# Nanobody variants against a Roadblock/LAMTOR2 domain-containing protein

The target was a Roadblock/LAMTOR2 domain-containing protein from Parabasalia.

Target sequence, possibly a single domain of the protein: MEENFQESLRSLERQAFVRYSTVVDKNGYSISSSGEATKATAAYVREVHNCAREIFPTEDSIKIVIEGTKNAVTIGEQNDFLVGIQVIKELY

Starting nanobody, numbered sequentially along the chain: QVQLVESGGGLVQPRGSLRLSCAASGFIFSIFLISWYRQAPGKEREMVSTIFIDLGLTNYSDSVKGRFTISRDNAKNTVYLHMNSLKPEDTAVYYCNAFGSGGSPWGQGTQVTVSS

In silico complex, binder last:
């Protein structure tokens, strides 16, 4: 599981449409990150998920998709961590 | 944990068509996207196409753009790679892999061979 996740993450990070990936702990700190991810990125990922959990306080798992005109962000849960990825939707 | 199984490979003539299948099982909710990769002998595994599961957004490598189409069937938890106008250069083992809040292992893949 950990090995497969790390390999998948490395493969994804090489793709041109991926702007960043980040793994975020319960306190909002990055455990692992790539690409354009910064310390602020990890904090935003955690805070967006905190808001979503207030909306769905009892769901077993939450996945968040934020779609803009050029980019999309997906945030999902891994045990006590969050995984966030931002992708470019389409290169003109 | 998510598992993916590739199928649908085979021997095909140039300019032919083939449809590959990537059947997903396990905790499907965790998947953000599924990508098709390919690896020819002596070469690195390269991305071919990606589908962003929840939004249906798609991306293609330049080498297959216009010839290949990625799609999904939500009812069957299956992603397809529709390959048209096949060339000998498309000969490879094709793999699908998921990325999400968890990873998936690389499978055995499915062999595609485009004869001369």
């Amino acid at each position: 599981m950990e090995e497969n996740f790390q390999e998948s993450l490395r493969s994804l990070e090489r793709q041109a449409f991926v702007r960043y990936s980040t793994v975020v702990d319960k306190n909002g700190y990055s455990i692992s990150s790539s690409g354009e991810a910064t310390k602020a990125t990890a904090a935003y990922v955690r805070e967006v998920h905190n808001c979503a959990r207030e909306i769905f306080p009892t769901e077993d798992s939450i996945k968040i998709v934020i779609e803009g005109t050029k980019n999309a962000v997906t945030i999902g849960e891994q045990n006590d961590f969050l995984v966030g990825i931002q992708v470019i939707k389409e290169l003109y | 944990q998510v598992q993916l199984v590739e199928s649908g490979g085979g021997l095909v003539q140039p300019r032919g068509s083939l449809r590959l299948s990537c059947a997903a099982s396990g905790f499907i909710f965790s998947i953000f996207l599924i990508s098709w990769y390919r690896q020819a002998p002596g070469k690195e595994r390269e991305m071919v196409s990606t589908i962003f599961i929840d939004l249906g957004l798609t991306n293609y490598s330049d080498s297959v753009k216009g010839r290949f189409t990625i799609s999904r069937d939500n009812a069957k938890n299956t992603v397809y790679l529709h390959m048209n106008s096949l060339k000998p250069e498309d000969t490879a083992v094709y793999y699908c892999n998921a990325f999400g809040s968890g990873g998936s292992p690389w499978g055995q893949g499915t062999q595609v061979t485009v004869s001369s």

All structures here were computed, and the binding outcomes were derived from them rather than measured.

## F32->H

The F32->H variant was predicted to bind more loosely than the starting design. In the binder's CDR1, F32 had lain against target K63, T74, I75, G76, V83 and I85, a largely nonpolar stretch of sheet and the loop beside it. Histidine kept only T74 and I75. Its smaller, more polar ring was probably a poor match for this surface.

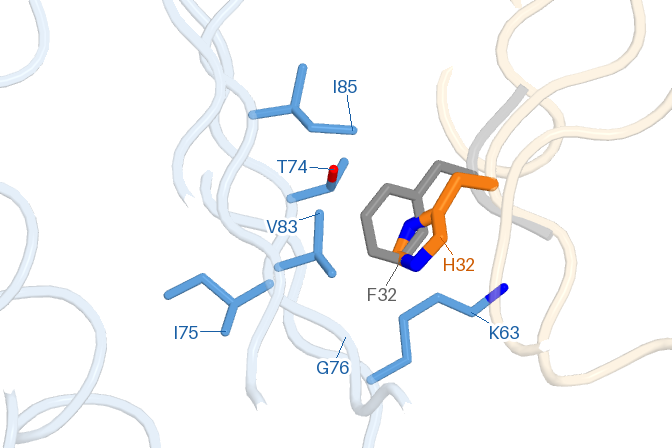
F32->H beside target K63, T74, I75, G76, V83 and I85, with the old side chain gray, the new one orange and target residues blue. Throughout, dashed lines are the polar contacts of just the one model drawn; a bond that most other predictions lack is treated as absent in the text.

## F32->R/F99->W

With F32->R/F99->W, predicted binding deteriorated sharply relative to the starting design, and the binder could not be placed reliably. F99, in CDR3, had sat between the target's helix (F5, S8, L9, L12) and sheet (V83, I85). Tryptophan may have crowded that space, or arginine's charge may have been unwelcome on the nonpolar surface nearby; the pair did not separate these possibilities.

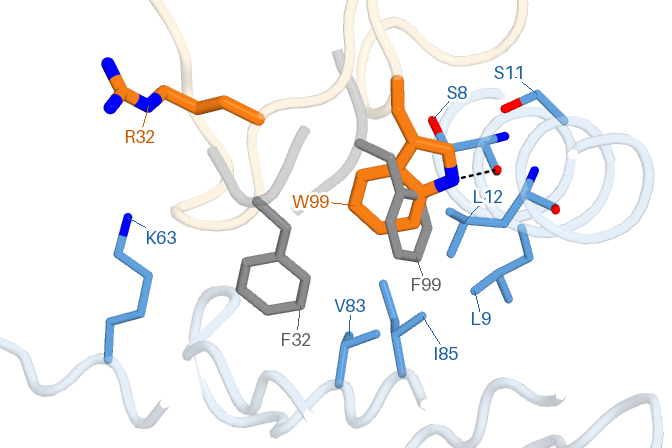
F32->R/F99->W with target S8, L9, S11, L12, K63, V83 and I85.

## D54->E/G100->D

The D54->E/G100->D variant bound worse than the starting design in the prediction. In CDR2, glutamate preserved aspartate's salt bridge to target K63 and its contact with V65, but the neighboring binder L55 lost target V65 and E67. In CDR3, D100 only grazed target F5 and Q78. Either the longer acid or the loss of a flexible glycine could have been responsible.

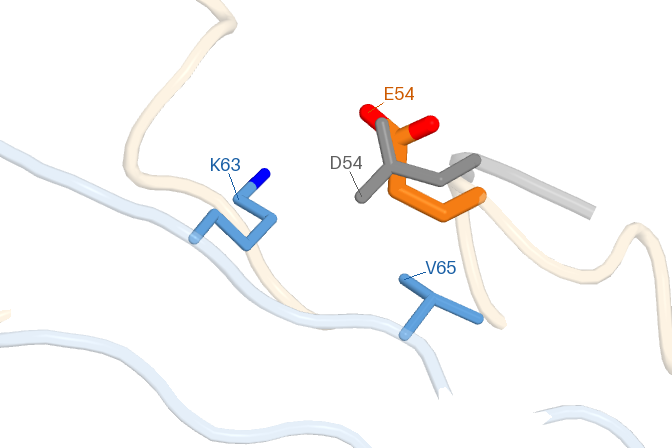
D54->E with target K63 and V65.

## L55->K

Introduced into CDR2, L55->K severely compromised the predicted affinity, leaving no trustworthy model of the complex. Leucine had rested on target V65, E67 and A72. Although a lysine might have been expected to pair with E67, the result suggested that nonpolar cover for the valine and alanine mattered more.

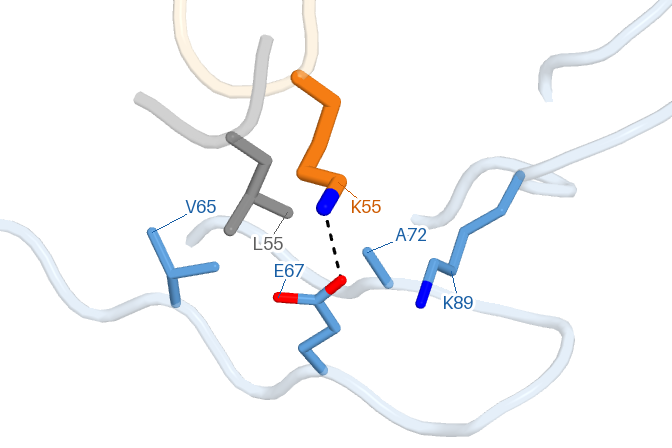
L55->K with target V65, E67, A72 and K89.

## S104->R

Once S104->R was made, the binder was expected to bind less well than the starting design. S104, in CDR3, had formed a backbone hydrogen bond to target S8, whereas arginine merely brushed target N4. Binder N97 also lost its bond to S8, and binder S101 let go of target E77 and Q78. The long side chain seemed to have unsettled the loop, even though binder G100 found a new backbone bond to Q78.

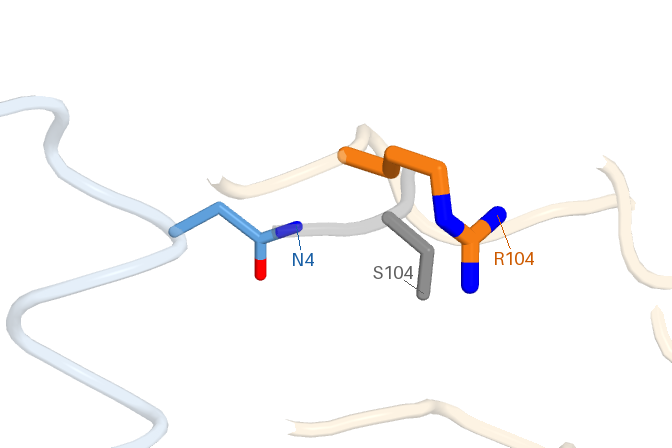
S104->R near target N4, with the old binder superimposed on the new pose.

## D54->F

What D54->F produced was far weaker predicted binding, with no dependable placement of the binder. Aspartate had supplied the countercharge to target K63 while touching V65. Phenylalanine could form no salt bridge and needed much more room, and either drawback might have outweighed any nonpolar contact with the valine.

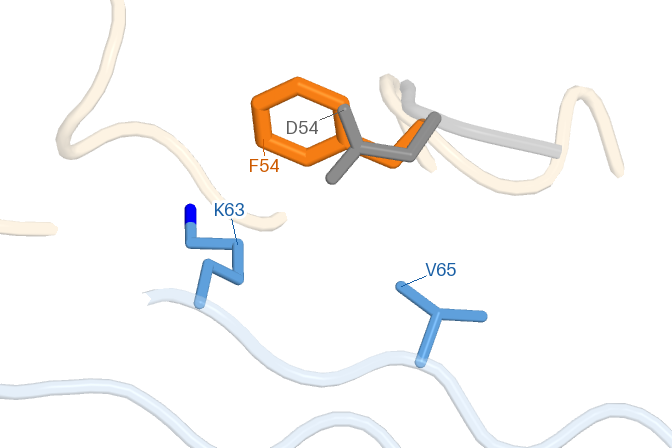
D54->F with target K63 and V65.

## F29->M/G102->M

The F29->M/G102->M variant was modelled as a looser binder than the starting design. The F29 ring in CDR1 had covered target S61, I62 and K63; methionine retained only the backbone hydrogen bond to K63. In CDR3, M102 leaned against target Q78 in place of glycine's backbone bond to it. Losing the ring was a plausible cause, though the two changes were not tested separately.

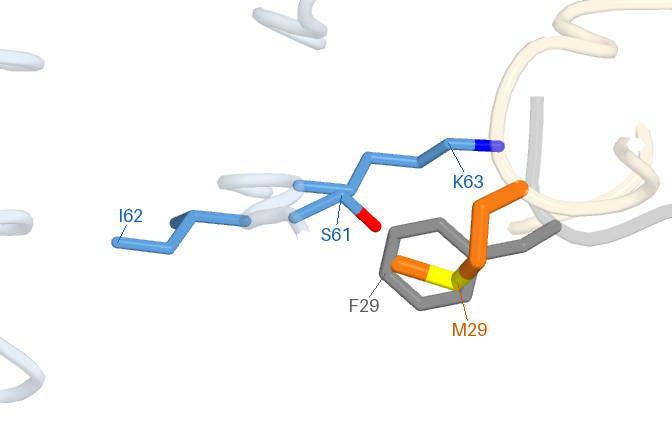
F29->M with target S61, I62 and K63.

## N97->V

For N97->V, predicted binding stayed about level with the starting design. This asparagine at the base of CDR3 had hydrogen-bonded to target S8, which valine hardly reached. The bond apparently added little, as often happens when polar groups can bond equally well to water. With nothing gained, the change was not kept.

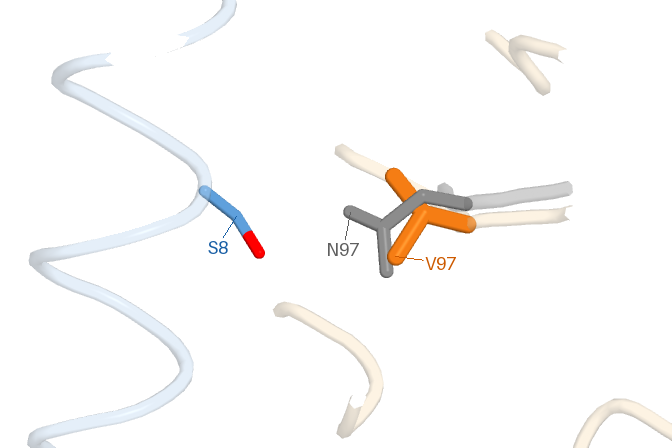
N97->V with target S8.

## I31->F/N59->V

The I31->F/N59->V variant was computed to bind worse than the starting design. Each new residue did its predecessor's job: F31 in CDR1 kept the backbone bond to target K63, and V59 in CDR2 stayed against target F17. However, binder F29 lost its packing against target S61, I62 and K63. The added ring may have displaced it, although a cost from V59 could not be excluded.

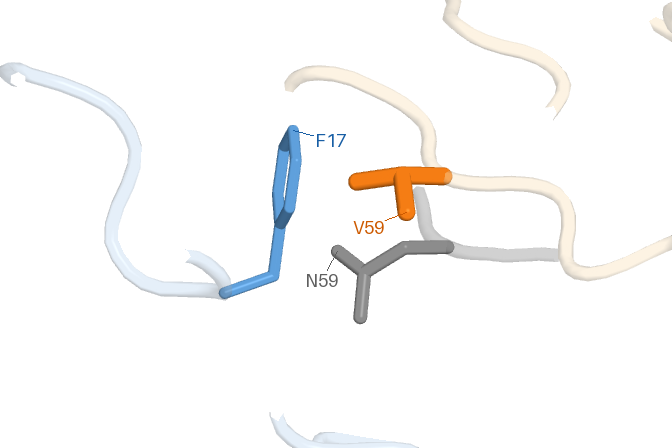
N59->V with target F17.

## F32->L/F52->P

Introduced together, F32->L/F52->P left the predicted affinity roughly conserved. Leucine held target K63, T74, V83 and I85, giving up I75 and G76. In CDR2, proline traded phenylalanine's contact with target V87 for one with F17, which binder L57 now also reached. Set against the histidine result, this suggested that position 32 needed nonpolar bulk more than a ring, unless P52 was compensating. Neither change was carried forward.

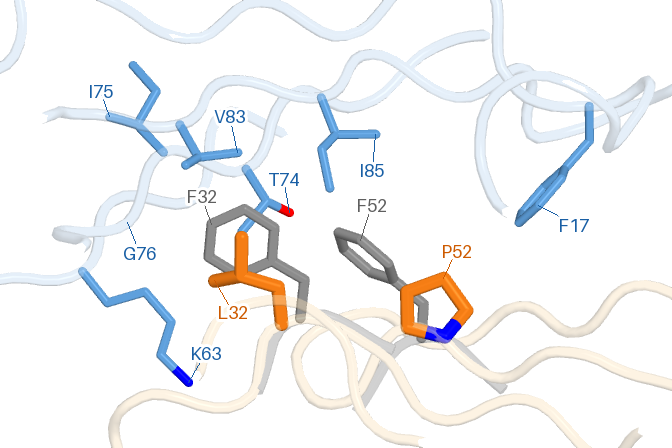
F32->L/F52->P with target F17, K63, T74, I75, G76, V83 and I85.

## S101->Y

With S101->Y in CDR3, the binder was expected to bind about as well as the starting design. Serine had hydrogen-bonded to the backbone of target E77 and touched Q78. Tyrosine instead bonded to Q78 through its own backbone. The ring found no steady packing partner, so this looked like an even exchange, and serine stayed.

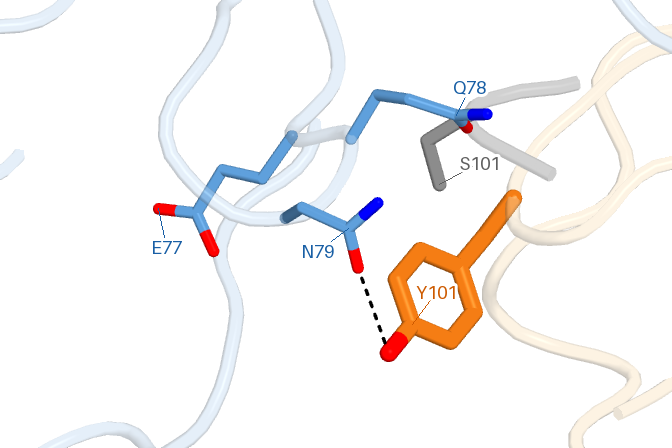
S101->Y with target E77, Q78 and N79, the old binder superimposed on the new pose.

## P105->L

What P105->L produced was far tighter predicted binding than the starting design. Proline, at the end of CDR3, had touched target N4, yet leucine made no lasting target contact. The gains lay elsewhere: binder L33 met target I85, framework Y37 bonded to the backbone of target S11, and framework E44 formed a salt bridge with target R14. A few contacts went, including that of binder F99 with target F5.

Removing proline's backbone constraint may have let the binder settle differently, but the contacts alone did not explain so large an effect. This became the best design so far, and subsequent variants carried L105.

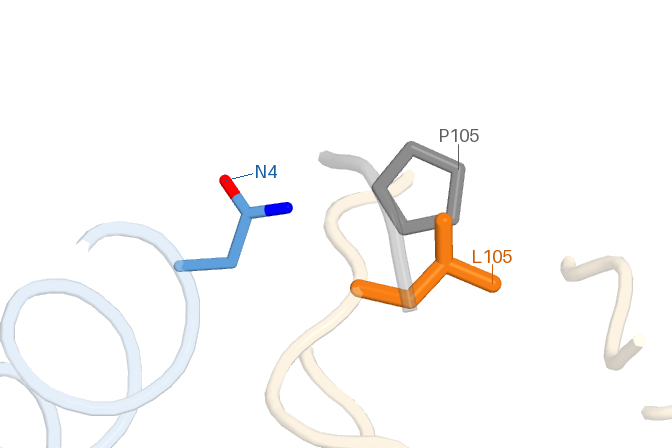
P105->L with target N4.

## G103->N/S104->A

The G103->N/S104->A variant was predicted to be much looser than the best design so far. In CDR3, S104 had nestled against target S8 and bonded to it through the backbone, while G103 had skimmed the same residue. Now A104 only grazed target N4, F5 and S8, and N103 grazed Q78. The binder shifted, losing the new links to target I85 and R14. The loop's shape had probably altered, through either change or both.

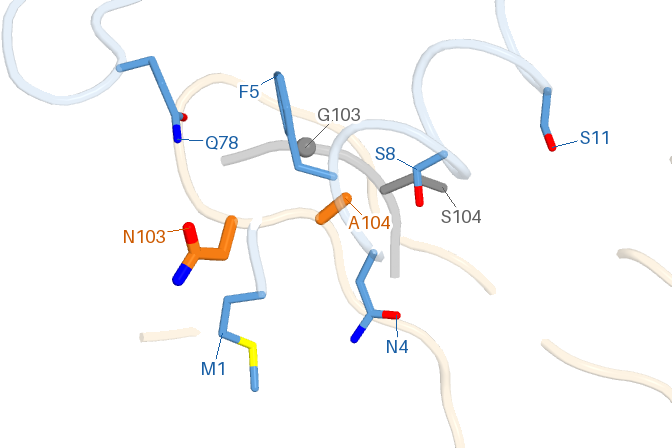
G103->N/S104->A with target M1, N4, F5, S8, S11 and Q78.

## F99->N

For F99->N, predicted binding deteriorated greatly relative to the best design so far. Phenylalanine had reached target S8, L9, L12, V83 and I85. Asparagine touched S8 and hydrogen-bonded to target S11, but abandoned the leucines, valine and isoleucine. The binder moved, and its F29 slipped off target I62 and K63. A surface hydrogen bond seemed a poor substitute for a buried ring.

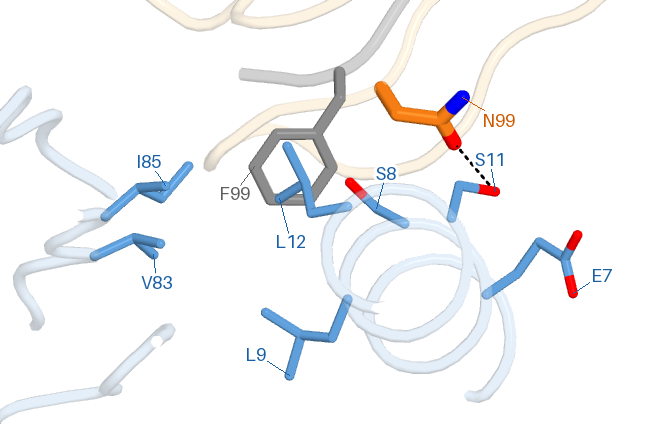
F99->N with target E7, S8, L9, S11, L12, V83 and I85.

## F99->Q

The F99->Q variant bound far worse than the best design so far, according to the model. Glutamine hydrogen-bonded to target S11 and Q15 but kept only L12 of phenylalanine's partners. Again the binder shifted, and its F29 lost the backbone bond to target K63. Both amides had turned to polar partners, supporting the inference that F99 was a hydrophobic anchor that helped set the binder's orientation.

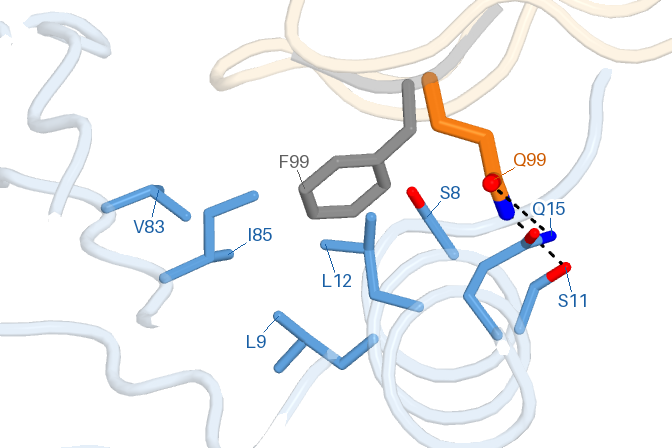
F99->Q with target S8, L9, S11, L12, Q15, V83 and I85.

## F32->R/L33->Y

Introduced into CDR1, F32->R/L33->Y badly compromised the predicted affinity of the best design so far. Arginine hydrogen-bonded to target T74 and the backbone of V83, but gave up phenylalanine's packing against K63, V83 and I85. Tyrosine kept leucine's contact with target I85 and added L12. The binder changed position, and its I31 lost the backbone bond to target K63. Burying a charge probably cost more than the new bonds repaid, though tyrosine's bulk may also have contributed.

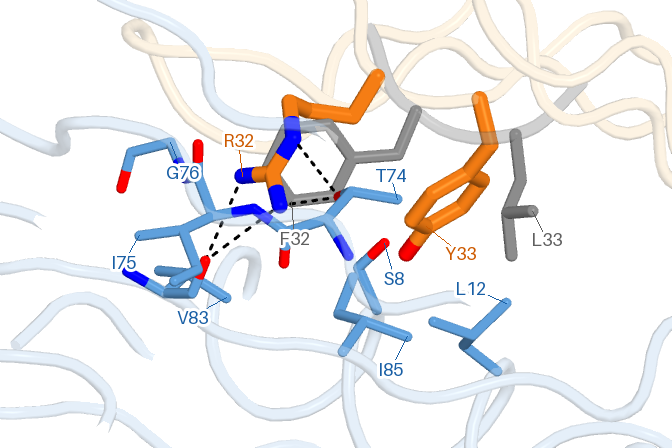
F32->R/L33->Y with target S8, L12, T74, I75, G76, V83 and I85.

## G103->S

When G103->S was made, the binder was expected to bind far worse than the best design so far. Glycine had only skimmed target S8, and serine only skimmed F5, so direct contacts explained little. Farther away, binder L33 lost target I85 and binder Y37 lost its bond to target Q15. Glycine can adopt backbone angles that strain other residues, and CDR3 may have needed that freedom, which would also fit the earlier result with N103.

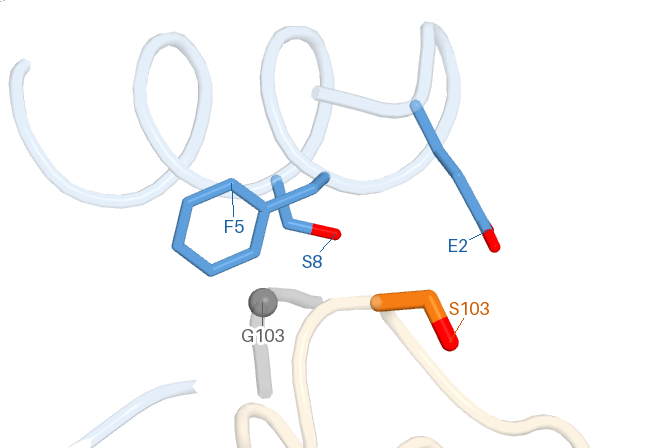
G103->S with target E2, F5 and S8.

## F29->I/F32->T

What F29->I/F32->T produced was much weaker predicted binding than the best design so far, and no credible docking arrangement. Both CDR1 rings were gone, one from the target's S61 to K63 loop and the other from the sheet around T74, V83 and I85. The shorter, branched replacements probably could not cover those surfaces, but their individual costs remained unknown.

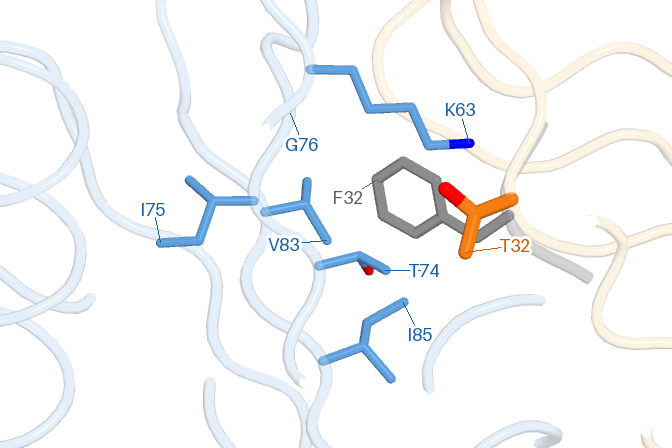
F32->T with target K63, T74, I75, G76, V83 and I85.

## F52->T/L57->W

The F52->T/L57->W variant was predicted to bind more tightly than the best design so far. In CDR2, leucine had touched only target K89, whereas tryptophan spread across F17, E67, K70, N71, A72, V87, I88 and K89. Threonine kept phenylalanine's contact with V87, gave up A72 and T74, and added F17. The broad indole suited this mix of nonpolar residues and long polar side chains, and shrinking position 52 may have made room for it. Neither change was tested alone, and both were kept.

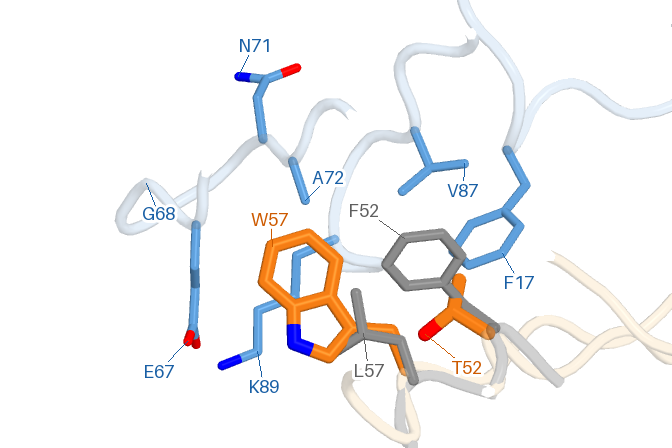
F52->T/L57->W with target F17, E67, G68, N71, A72, V87 and K89.

## The resulting design

The best design overall carried F52->T/L57->W/P105->L. It was predicted to bind far better than the starting nanobody, with a confidently modelled interface.

Final sequence: QVQLVESGGGLVQPRGSLRLSCAASGFIFSIFLISWYRQAPGKEREMVSTITIDLGWTNYSDSVKGRFTISRDNAKNTVYLHMNSLKPEDTAVYYCNAFGSGGSLWGQGTQVTVSS

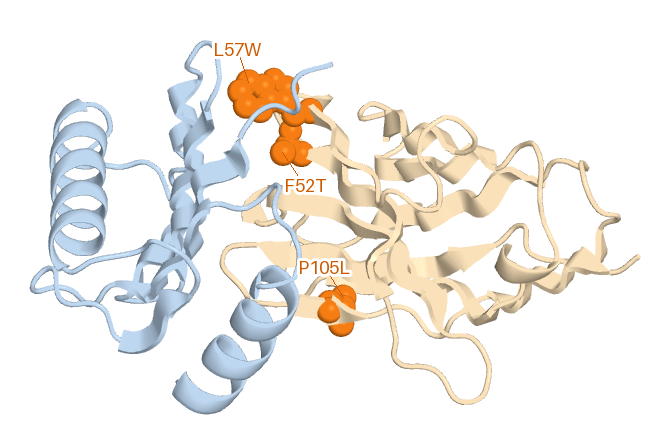
The whole final complex, with the target pale blue, the binder pale orange and the side chains that differ from the start as orange spheres.

## What the target wanted from a binder

The predictions favored large nonpolar side chains at the center of the interface. Binder F99 filled the space among target L9, L12, V83 and I85, and binder F32 covered the adjoining sheet, where leucine was tolerated in one pairing. Binder F29 lay along target S61 to K63, and every variant that removed or dislodged it fared worse.

In CDR2, the models favored a short acid at 54 facing target K63, leucine at 55 against target V65, and tryptophan at 57, paired with threonine at 52, to span the surface around target F17, V87 and K89. In CDR3, they preferred glycine at 103, serine at 104 and leucine over proline at 105, probably for the sake of loop shape. Binder positions 97 and 101 accepted the substitutions tried without benefit.

The predictions argued against polar or charged residues at binder positions 32, 55 and 99, a ring at 54, and even a small side chain at 103. New hydrogen bonds did not make up for lost hydrophobic packing at the center of this site.